The binder covered a mostly helical surface of a DUF3791 domain-containing protein from Prevotellaceae, where acidic side chains lay among leucines and aromatic rings. Every structure and binding effect described here was computed, so each is a plausible estimate rather than a measurement.

Target sequence: MDLTHNIIEYVNCCVGAFANRFKLTLAQSYAYLRRFKGIDFLIDCYAAEHTLSIEDVVEDIMLLCQKNGGRVGC

Starting antibody Fv: VH: QITLKESGPTLVKPTQTLTLTCSFSGFSLSAYDMGVGWIRQPPGKALEWLALISLNVSKNHTTSLKTRLTISKDTSKNQVVLTMTNMDPVDTATYYCARVSLYGGNFAASIDIWGQGTTVTVSS VL: ELVLTQPPSVSAAPGQKVTISCSGSSSRIEKLPISWYQQLPGTAPKLLIYDNNKRPSGIPDRFSGSKSGTSATLGITGLQTGDEADYYCGTFERVDYKVVFGGGTELTVL

The two are predicted to dock like this:
């Protein structure tokens, strides 16, 4: 399976896990993560992030988005 | 087999721009799992992280130096270039380039191979 | 911002054991793997320990690492005069895409 497909599947999984953790719909989770650079982070740092537990990834993207002005998890 | 070597001037006058080149072999920045970082160490002082470049990410990561640093790559030549503007005597240090490995259990991104370093003196 | 704090120096006699601590300024360190670097006098640093407790090929097992809570520890047993060096802990802060180093610890073998 090629790398681009794996990254897309990974991002989708993380959007879902973030939605579940913070009680968002999938649409809300995607819009939030896109707006506050969470999606960009997952793509750019895939090599490192995909080796973590999903709980650790959700914490990373929560913190990253907060640094960019997001309020989820505050 | 994996090597990195720093090159550039060893003496720079205050206000001048320092340009350092890291030439490496045995790996490629076209792979998503590798990066090249720059670290400096003033004489008798601690290691200071400067910047990282990888396939998709270029970051200047020290707040006090953010506006003075630029990092770039030439993947076809296996080179990374660090540029630091407005040099001051406090920037006198040994400058290292090093490989950052993004693989490992528990996300063990670590600096696994270091160059030998190049000493840069900033003096009038 | 994450800060790693190390003692400035430690010492012990040849053959003995020493530990070097690395304390994080926040609980964030619990989520980040710790690495250790040895810098022999006049040389570039080299990787001793990664991922809290793993040794690269060629590092003898008398070097060990551990992490508990907000603190990490490098252990060195069977001290040799050739172990005199500066030791740095470090971690990769994933959300800032940068390495954070401790201030370094000078080990003297007396």
């Amino acid at each position: 399976m090629d790398l681009t497909h794996n990254i897309i599947e990974y991002v989708n999984c993380c959007v879902g896990a973030f939605a579940n953790r913070f009680k968002l719909t999938l649409a809300q989770s995607y819009a939030y993560l896109r707006r506050f650079k969470g999606i960009d982070f997952l793509i750019d740092c895939y090599a490192a992030e995909h080796t973590l537990s999903i709980e650790d990834v959700v914490e990373d993207i929560m913190l990253l988005c907060q640094k960019n002005g997001g309020r989820v998890g505050c | 087999q994996i090597t990195l070597k720093e090159s550039g001037p060893t003496l720079v006058k205050p206000t001048q721009t320092l340009t350092l080149t890291c030439s490496f072999s045995g790996f490629s920045l076209s792979a998503y799992d590798m990066g090249v970082g720059w670290i400096r160490q003033p004489p008798g002082k601690a290691l200071e992280w400067l910047a990282l470049i990888s396939l998709n990410v270029s970051k200047n990561h020290t707040t006090s130096l953010k506006t003075r640093l630029t990092i770039s790559k030439d993947t076809s030549k296996n080179q990374v270039v660090l540029t630091m503007t407005n040099m001051d005597p406090v920037d006198t240090a040994t400058y290292y380039c090093a490989r950052v490995s993004l693989y490992g259990g528990n996300f063990a991104a670590s600096i696994d191979i270091w160059g030998q370093g190049t000493t840069v003196t900033v003096s009038s | 911002e994450l800060v790693l704090t190390q003692p400035p120096s430690v010492s012990a006699a040849p053959g003995q054991k020493v530990t070097i601590s690395c304390s994080g300024s926040s609980s964030r360190i619990e989520k980040l793997p710790i690495s250790w670097y040895q810098q022999l006098p006049g040389t570039a640093p080299k990787l001793l320990i990664y991922d809290n407790n793993k040794r690269p090929s060629g590092i003898p097992d008398r070097f060990s690492g551990s992490k508990s809570g907000t603190s990490a520890t490098l252990g060195i047993t069977g001290l040799q005069t050739g172990d005199e060096a500066d030791y740095y802990c470090g971690t990769f802060e994933r959300v800032d895409y940068k390495v954070v180093f401790g201030g370094g610890t000078e080990l003297t073998v007396l």

Residues are numbered sequentially along each chain, not by an antibody scheme. At the start, VL supplied the charge pairs, reaching target Glu49, Asp56, Asp60 and Lys67, while VH rested against target Leu3 and the stretch from Asp44 to Leu52. Each variant was made from the best design so far, called the parent.

## Variant 1: VH Y32W/N106D/F107L

VH Tyr32 in CDR-H1 lay against target Leu3, Tyr46 and Ala47. In CDR-H3, Phe107 touched target Leu52, and Asn106 had no steady partner. With these mutations included, the binder was predicted to underperform the parent.

VH Trp32 kept the tyrosine's contacts, Asp106 found none, and Leu107 no longer held target Leu52. Adding negative charge to a binder facing an acidic surface may have hurt, but the mutations were not separated.

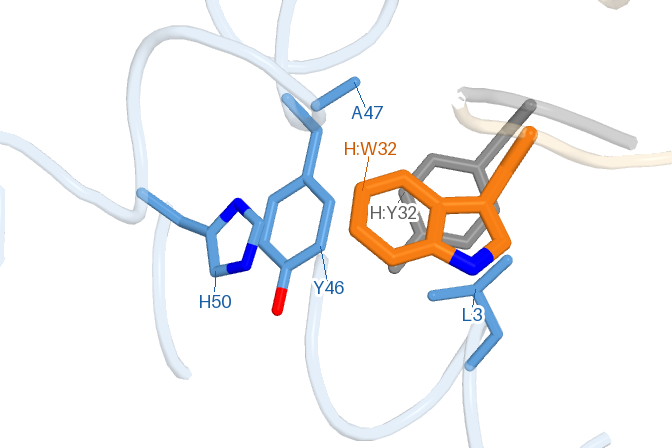
VH Y32W is shown with the old side chain gray, the new one orange, and target Leu3, Tyr46, Ala47 and His50 blue. The close-ups each come from a single predicted structure, whose polar contacts are dashed; the discussion ignores those that don't recur across predictions.

## Variant 2: VL D96N

VL Asp96 in CDR-L3 formed a salt bridge with target Lys67. In a word, the prediction for D96N was worse, and by a wide margin.

The binder could no longer be placed reliably. Asparagine keeps aspartate's size without its charge, which suggested that the charge pair mattered.

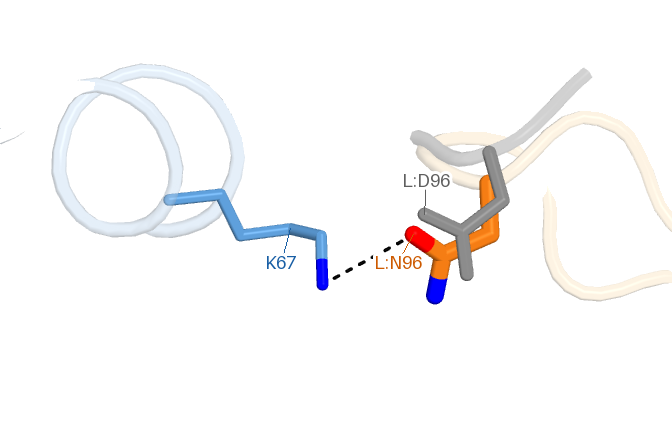
VL D96N is shown beside target Lys67.

## Variant 3: VL R28K

VL Arg28 in CDR-L1 paired with target Asp60 and leaned on Leu63. Checked in silico, R28K looked like a severe downgrade.

No dependable pose emerged, even though the positive charge remained. Arginine's longer reach and flat guanidinium group probably served this site in a way that lysine's amine could not.

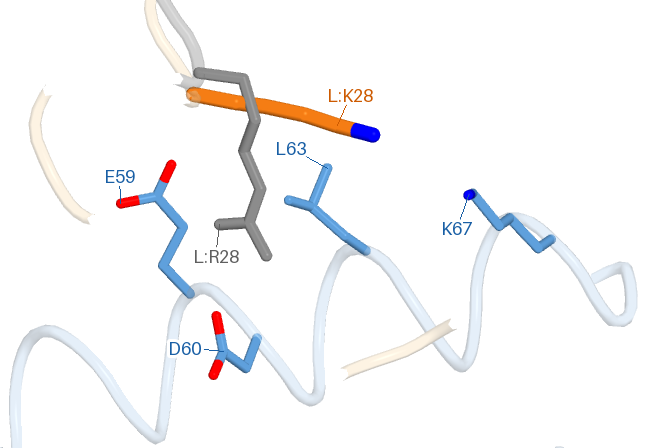
VL R28K is laid onto the parent's pose, near target Glu59, Asp60, Leu63 and Lys67.

## Variant 4: VL R94K/V95T

In CDR-L3, Arg94 bridged target Glu49 and Asp60 and touched Leu52, while VL Val95 sat against target Asp60, Leu64 and Lys67. Built from the parent, the R94K/V95T variant was the weaker binder in the prediction.

VL Lys94 kept the salt bridges but touched target Phe41 instead of Leu52. VL Thr95 left target Asp60, stayed against Leu64 and Lys67, and hydrogen-bonded to the latter. VL Lys31 also gained a salt bridge to target Glu59, and VL Tyr97 reached target Asp44. These additions apparently did not repay the loss of the guanidinium group, the fully nonpolar valine, or both.

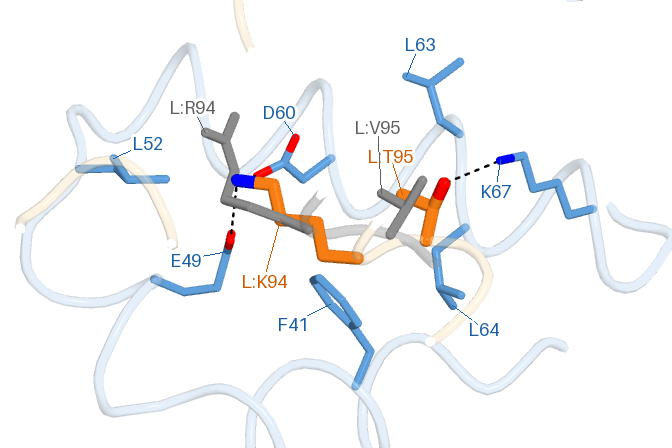
VL R94K/V95T is shown among target Phe41, Glu49, Leu52, Asp60, Leu64 and Lys67.

## Variant 5: VH Y32L/N106V, VL R28S

These mutations replaced the VH Tyr32 ring on target Leu3, Tyr46 and Ala47, the unengaged VH Asn106, and VL Arg28 on target Asp60 and Leu63. Once they were made, the Fv was expected to bind far worse.

Its position was too uncertain to assign contacts. Serine cannot form arginine's salt bridge, a likely cause given variant 3, though the VH mutations may have contributed.

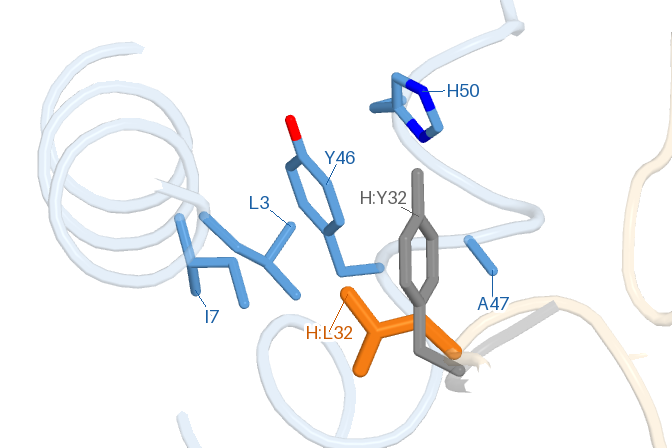
VH Y32L is laid onto the parent's pose, near target Leu3, Ile7, Tyr46, Ala47 and His50.

## Variant 6: VH L102W, VL R28Y/D96E

VH Leu102 in CDR-H3 grazed target Ala47 and Ala48. VL Arg28 and Asp96 paired with target Asp60 and Lys67, respectively. With these mutations, the modelled association deteriorated sharply.

No trustworthy complex was obtained. Both VL positions had already proved sensitive on their own, so the bulky tryptophan could not be judged.

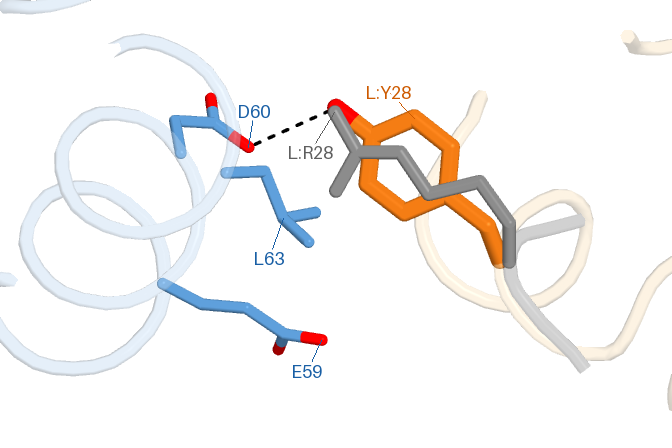
VL R28Y is shown beside target Glu59, Asp60 and Leu63.

## Variant 7: VL R94G

This mutation removed the VL Arg94 side chain, which spanned target Glu49 and Asp60 and rested on Leu52. As long as it carried R94G, the binder was predicted to fall far below the parent.

The pose became uncertain. Glycine offers nothing to the target's carboxylates, and its flexibility may also have loosened CDR-L3.

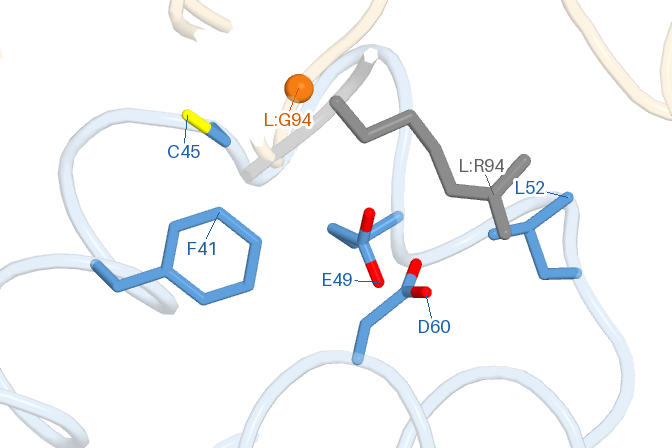
VL R94G is shown with target Phe41, Cys45, Glu49, Leu52 and Asp60.

## Variant 8: VL R28G/K31R

In CDR-L1, Arg28 met target Asp60 and Leu63, and VL Lys31 formed a salt bridge with target Asp56 while touching Glu59. Summed up briefly, predicted binding for R28G/K31R was much worse.

The new contacts could not be read with confidence. An arginine at VL position 31 apparently could not stand in for the one removed from position 28.

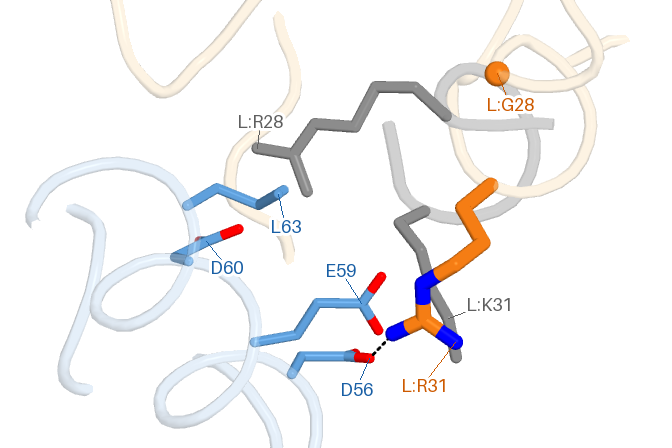
VL R28G/K31R is shown with target Asp56, Glu59, Asp60 and Leu63.

## Variant 9: VH F107T, VL K31F/R94K

VH Phe107 touched target Leu52, VL Lys31 paired with target Asp56, and VL Arg94 with target Glu49 and Asp60. The computational check of this combination indicated a large downgrade.

No convincing placement remained. Phenylalanine removed a positive charge facing an acidic patch, which may have compounded the cost of replacing VL Arg94.

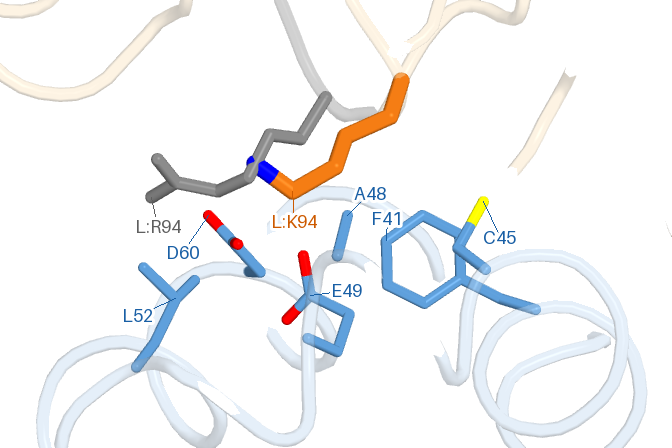
VL R94K is shown with target Phe41, Cys45, Ala48, Glu49, Leu52 and Asp60.

## Variant 10: VH F107V

Here only VH Phe107, the CDR-H3 ring against target Leu52, was changed. The F107V variant was computed to be a stronger binder than the design it was built from, and it became the parent.

VH Val107 made no lasting contact with the target, so the contacts did not explain the gain. An indirect effect on the loop's shape was possible.

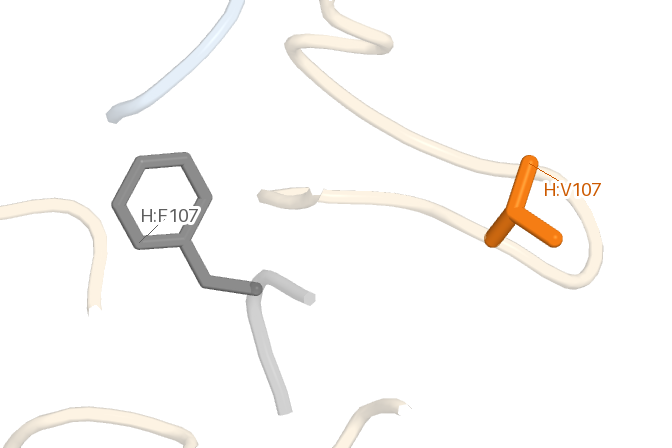
VH F107V is shown with the old binder laid onto the new pose and no target residue close enough to draw.

## Variant 11: VL F92I/R94L

In CDR-L3, Phe92 only brushed target Ala48, whereas VL Arg94 held target Glu49, Asp60 and Leu52. When F92I/R94L was made, the Fv was predicted to bind much worse.

The binding geometry was unresolved. Leucine can pack but cannot pair with carboxylates, so lost charge was a likely cause. The effect of VL Ile92 was not isolated.

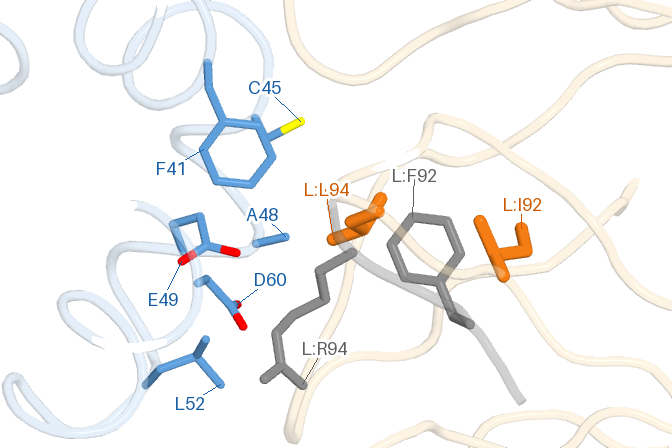
VL F92I/R94L is shown with target Phe41, Cys45, Ala48, Glu49, Leu52 and Asp60.

## Variant 12: VH Y103L, VL R94V

VH Tyr103 in CDR-H3 lay across target Ala47, His50 and Thr51, and VL Arg94 still bridged target Glu49 and Asp60. With both replaced, the computed association seemed to deteriorate greatly.

The pose shifted. VH Leu103 retained only target Ala47, and VL Val94 settled on target Phe41 and Cys45 without salt bridges. Other contacts rearranged: VH Tyr32 traded target His50 for Ile7, and VL Arg28 lost target Leu63. New nonpolar packing seemed a poor substitute for the charge pairs.

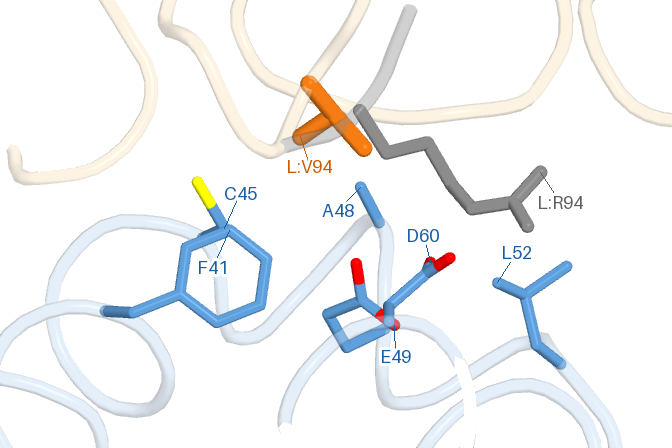
VL R94V is shown with target Phe41, Cys45, Ala48, Glu49, Leu52 and Asp60.

## Variant 13: VH L55W/V107F

Neither Leu55 in CDR-H2 nor Val107 in CDR-H3 touched the target consistently, and V107F restored the starting residue. With this pair included, the Fv was predicted to outbind the parent, and it took the parent's place.

VH Trp55 reached target Ile7, and neighbouring VH Asn56 gained a hydrogen bond to target Asp44. VH Phe107 stayed unengaged, and VL Lys31 lost contact with target Glu59. The large indole probably helped by reaching a hydrophobic spot that leucine missed, although it was not tested alone.

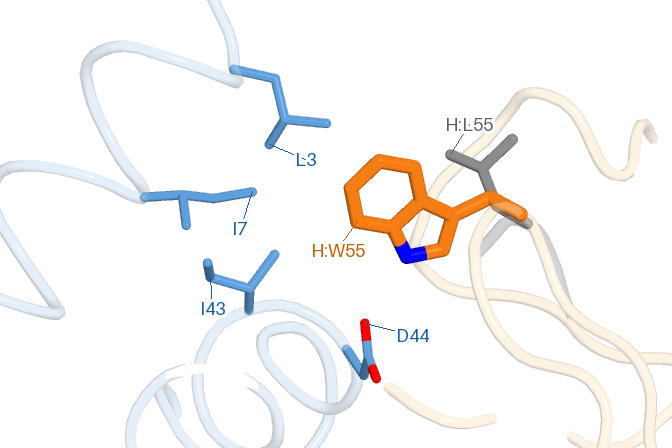
VH L55W is shown with target Leu3, Ile7, Ile43 and Asp44.

## Variant 14: VL E30A

VL Glu30 in CDR-L1 had no regular partner on the target. The one-word prediction for E30A was worse.

VL Ala30 had none either, leaving the result unexplained by contacts. Removing an acid might have seemed helpful against this target, but the glutamate may have supported its own loop.

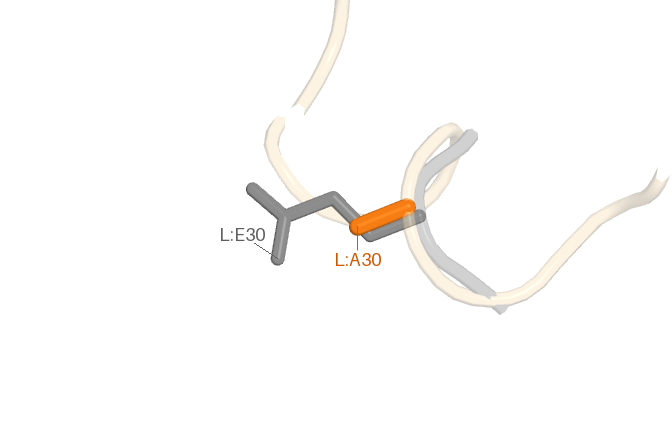
VL E30A is shown with no target residue near enough to draw.

## Variant 15: VH Y32F

In this parent, VH Tyr32 nestled against target Leu3, Tyr46, Ala47 and His50. Checked in silico, Y32F looked like a downgrade.

VH Phe32 touched the same residues, so the contacts gave no explanation. The missing hydroxyl may have suited a partly solvent-exposed edge.

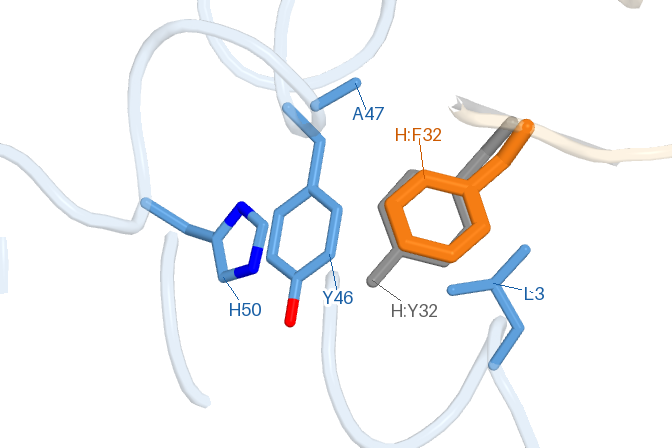
VH Y32F is shown with target Leu3, Tyr46, Ala47 and His50.

## Variant 16: VL R94K

VL Arg94 now lay against target Ala48 and Leu52 while bridging Glu49 and Asp60. Built with R94K alone, the variant was predicted to be by far the weaker binder.

No reliable pose was found. Lysine had kept the salt bridges in variant 4, on a different parent and alongside V95T, but that design also lost ground. Arginine's broad, branched tip probably spanned the acids better.

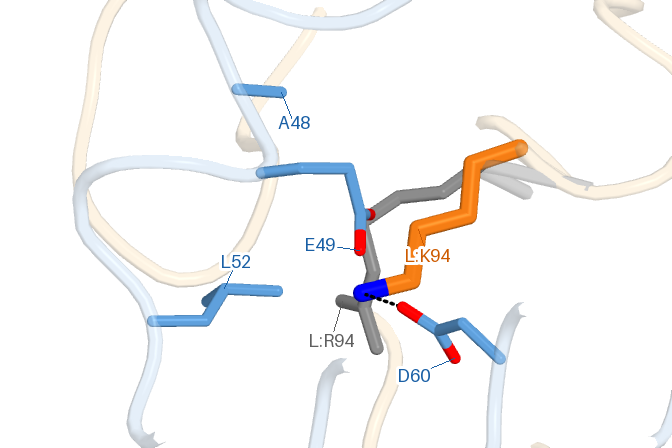
VL R94K is shown with target Ala48, Glu49, Leu52 and Asp60.

## Variant 17: VH K59Q/Y103G/D112Q

VH Tyr103 now rested only on target Thr51. Lys59 in CDR-H2 and Asp112 in CDR-H3 made no persistent target contact. With these mutations made, the Fv was expected to bind better, and it became the parent.

Neither glutamine engaged the target, and VH Gly103 just skimmed target Ala47 and Ala48. VH Trp55 gained target Ile43, and VL Arg94 and Val95 reached target Phe41. Meanwhile, VH Tyr32 left target His50 and VL Arg94 left target Leu52. Removing the ring may have let the Fv settle toward target Phe41 and Ile43, but the glutamines could also have contributed.

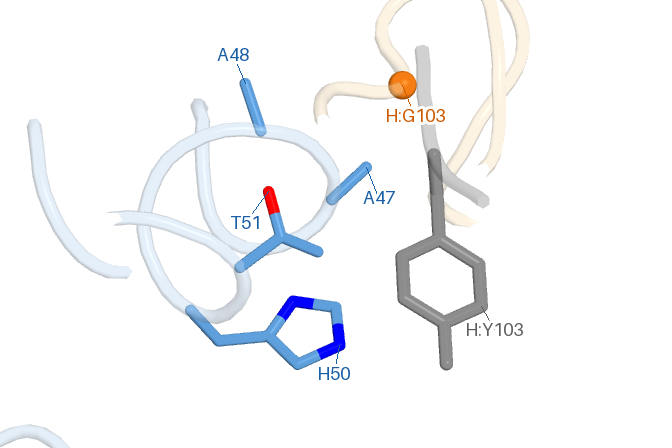
VH Y103G is shown with target Ala47, Ala48, His50 and Thr51.

## Variant 18: VH N56Q

VH Asn56 in CDR-H2 hydrogen-bonded to target Asp44. With N56Q, the modelled association seemed to weaken.

VH Gln56 lay against target Ile43 and lost the hydrogen bond. Its extra methylene probably carried the amide out of register with the aspartate.

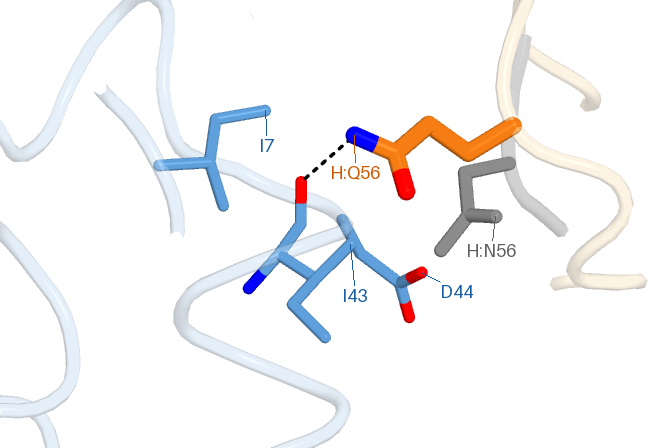
VH N56Q is shown with target Ile7, Ile43 and Asp44.

## The final design

Variant 17 was the best overall, with a confidently modelled interface and predicted binding far better than at the start. It carried VH L55W/K59Q/Y103G/D112Q. VH position 107 had returned to phenylalanine, and VL was unchanged.

Final sequence: VH: QITLKESGPTLVKPTQTLTLTCSFSGFSLSAYDMGVGWIRQPPGKALEWLALISWNVSQNHTTSLKTRLTISKDTSKNQVVLTMTNMDPVDTATYYCARVSLGGGNFAASIQIWGQGTTVTVSS VL: ELVLTQPPSVSAAPGQKVTISCSGSSSRIEKLPISWYQQLPGTAPKLLIYDNNKRPSGIPDRFSGSKSGTSATLGITGLQTGDEADYYCGTFERVDYKVVFGGGTELTVL

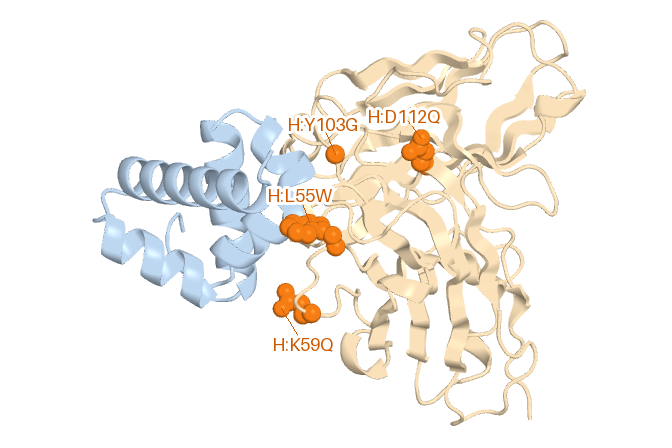
The whole final complex is shown with the target pale blue, the binder pale orange, and side chains that differ from the start as orange spheres.

## What the target wanted

The predictions favored a VL with closely matched charges: Arg94 between target Glu49 and Asp60, VL Arg28 on target Asp60 and Leu63, and VL Asp96 opposite target Lys67. VL Lys31 paired with target Asp56, though it was never changed alone. Around these, nonpolar VL Val95 covered target Phe41 and Leu64, and the untested VL Tyr97 lay on target Phe41 and Cys45 and hydrogen-bonded to Asp44.

In VH, they favored aromatic packing and short polar links: tyrosine at 32 against target Leu3, Tyr46 and Ala47, tryptophan at 55 against target Ile7 and Ile43, and asparagine at 56 for target Asp44. VH Trp55 also hydrogen-bonded to the backbone of target Asp44, and the VH Leu102 backbone bonded to that of target Ala48. Glycine was accommodated at VH 103, although it and the tryptophan each arrived with other mutations.

The predictions argued most strongly against replacing VL Arg28 or Arg94, even with lysine, and against neutralizing VL Asp96. Removing the VH Tyr32 hydroxyl, lengthening VH Asn56 or trimming VL Glu30 to alanine carried smaller predicted costs.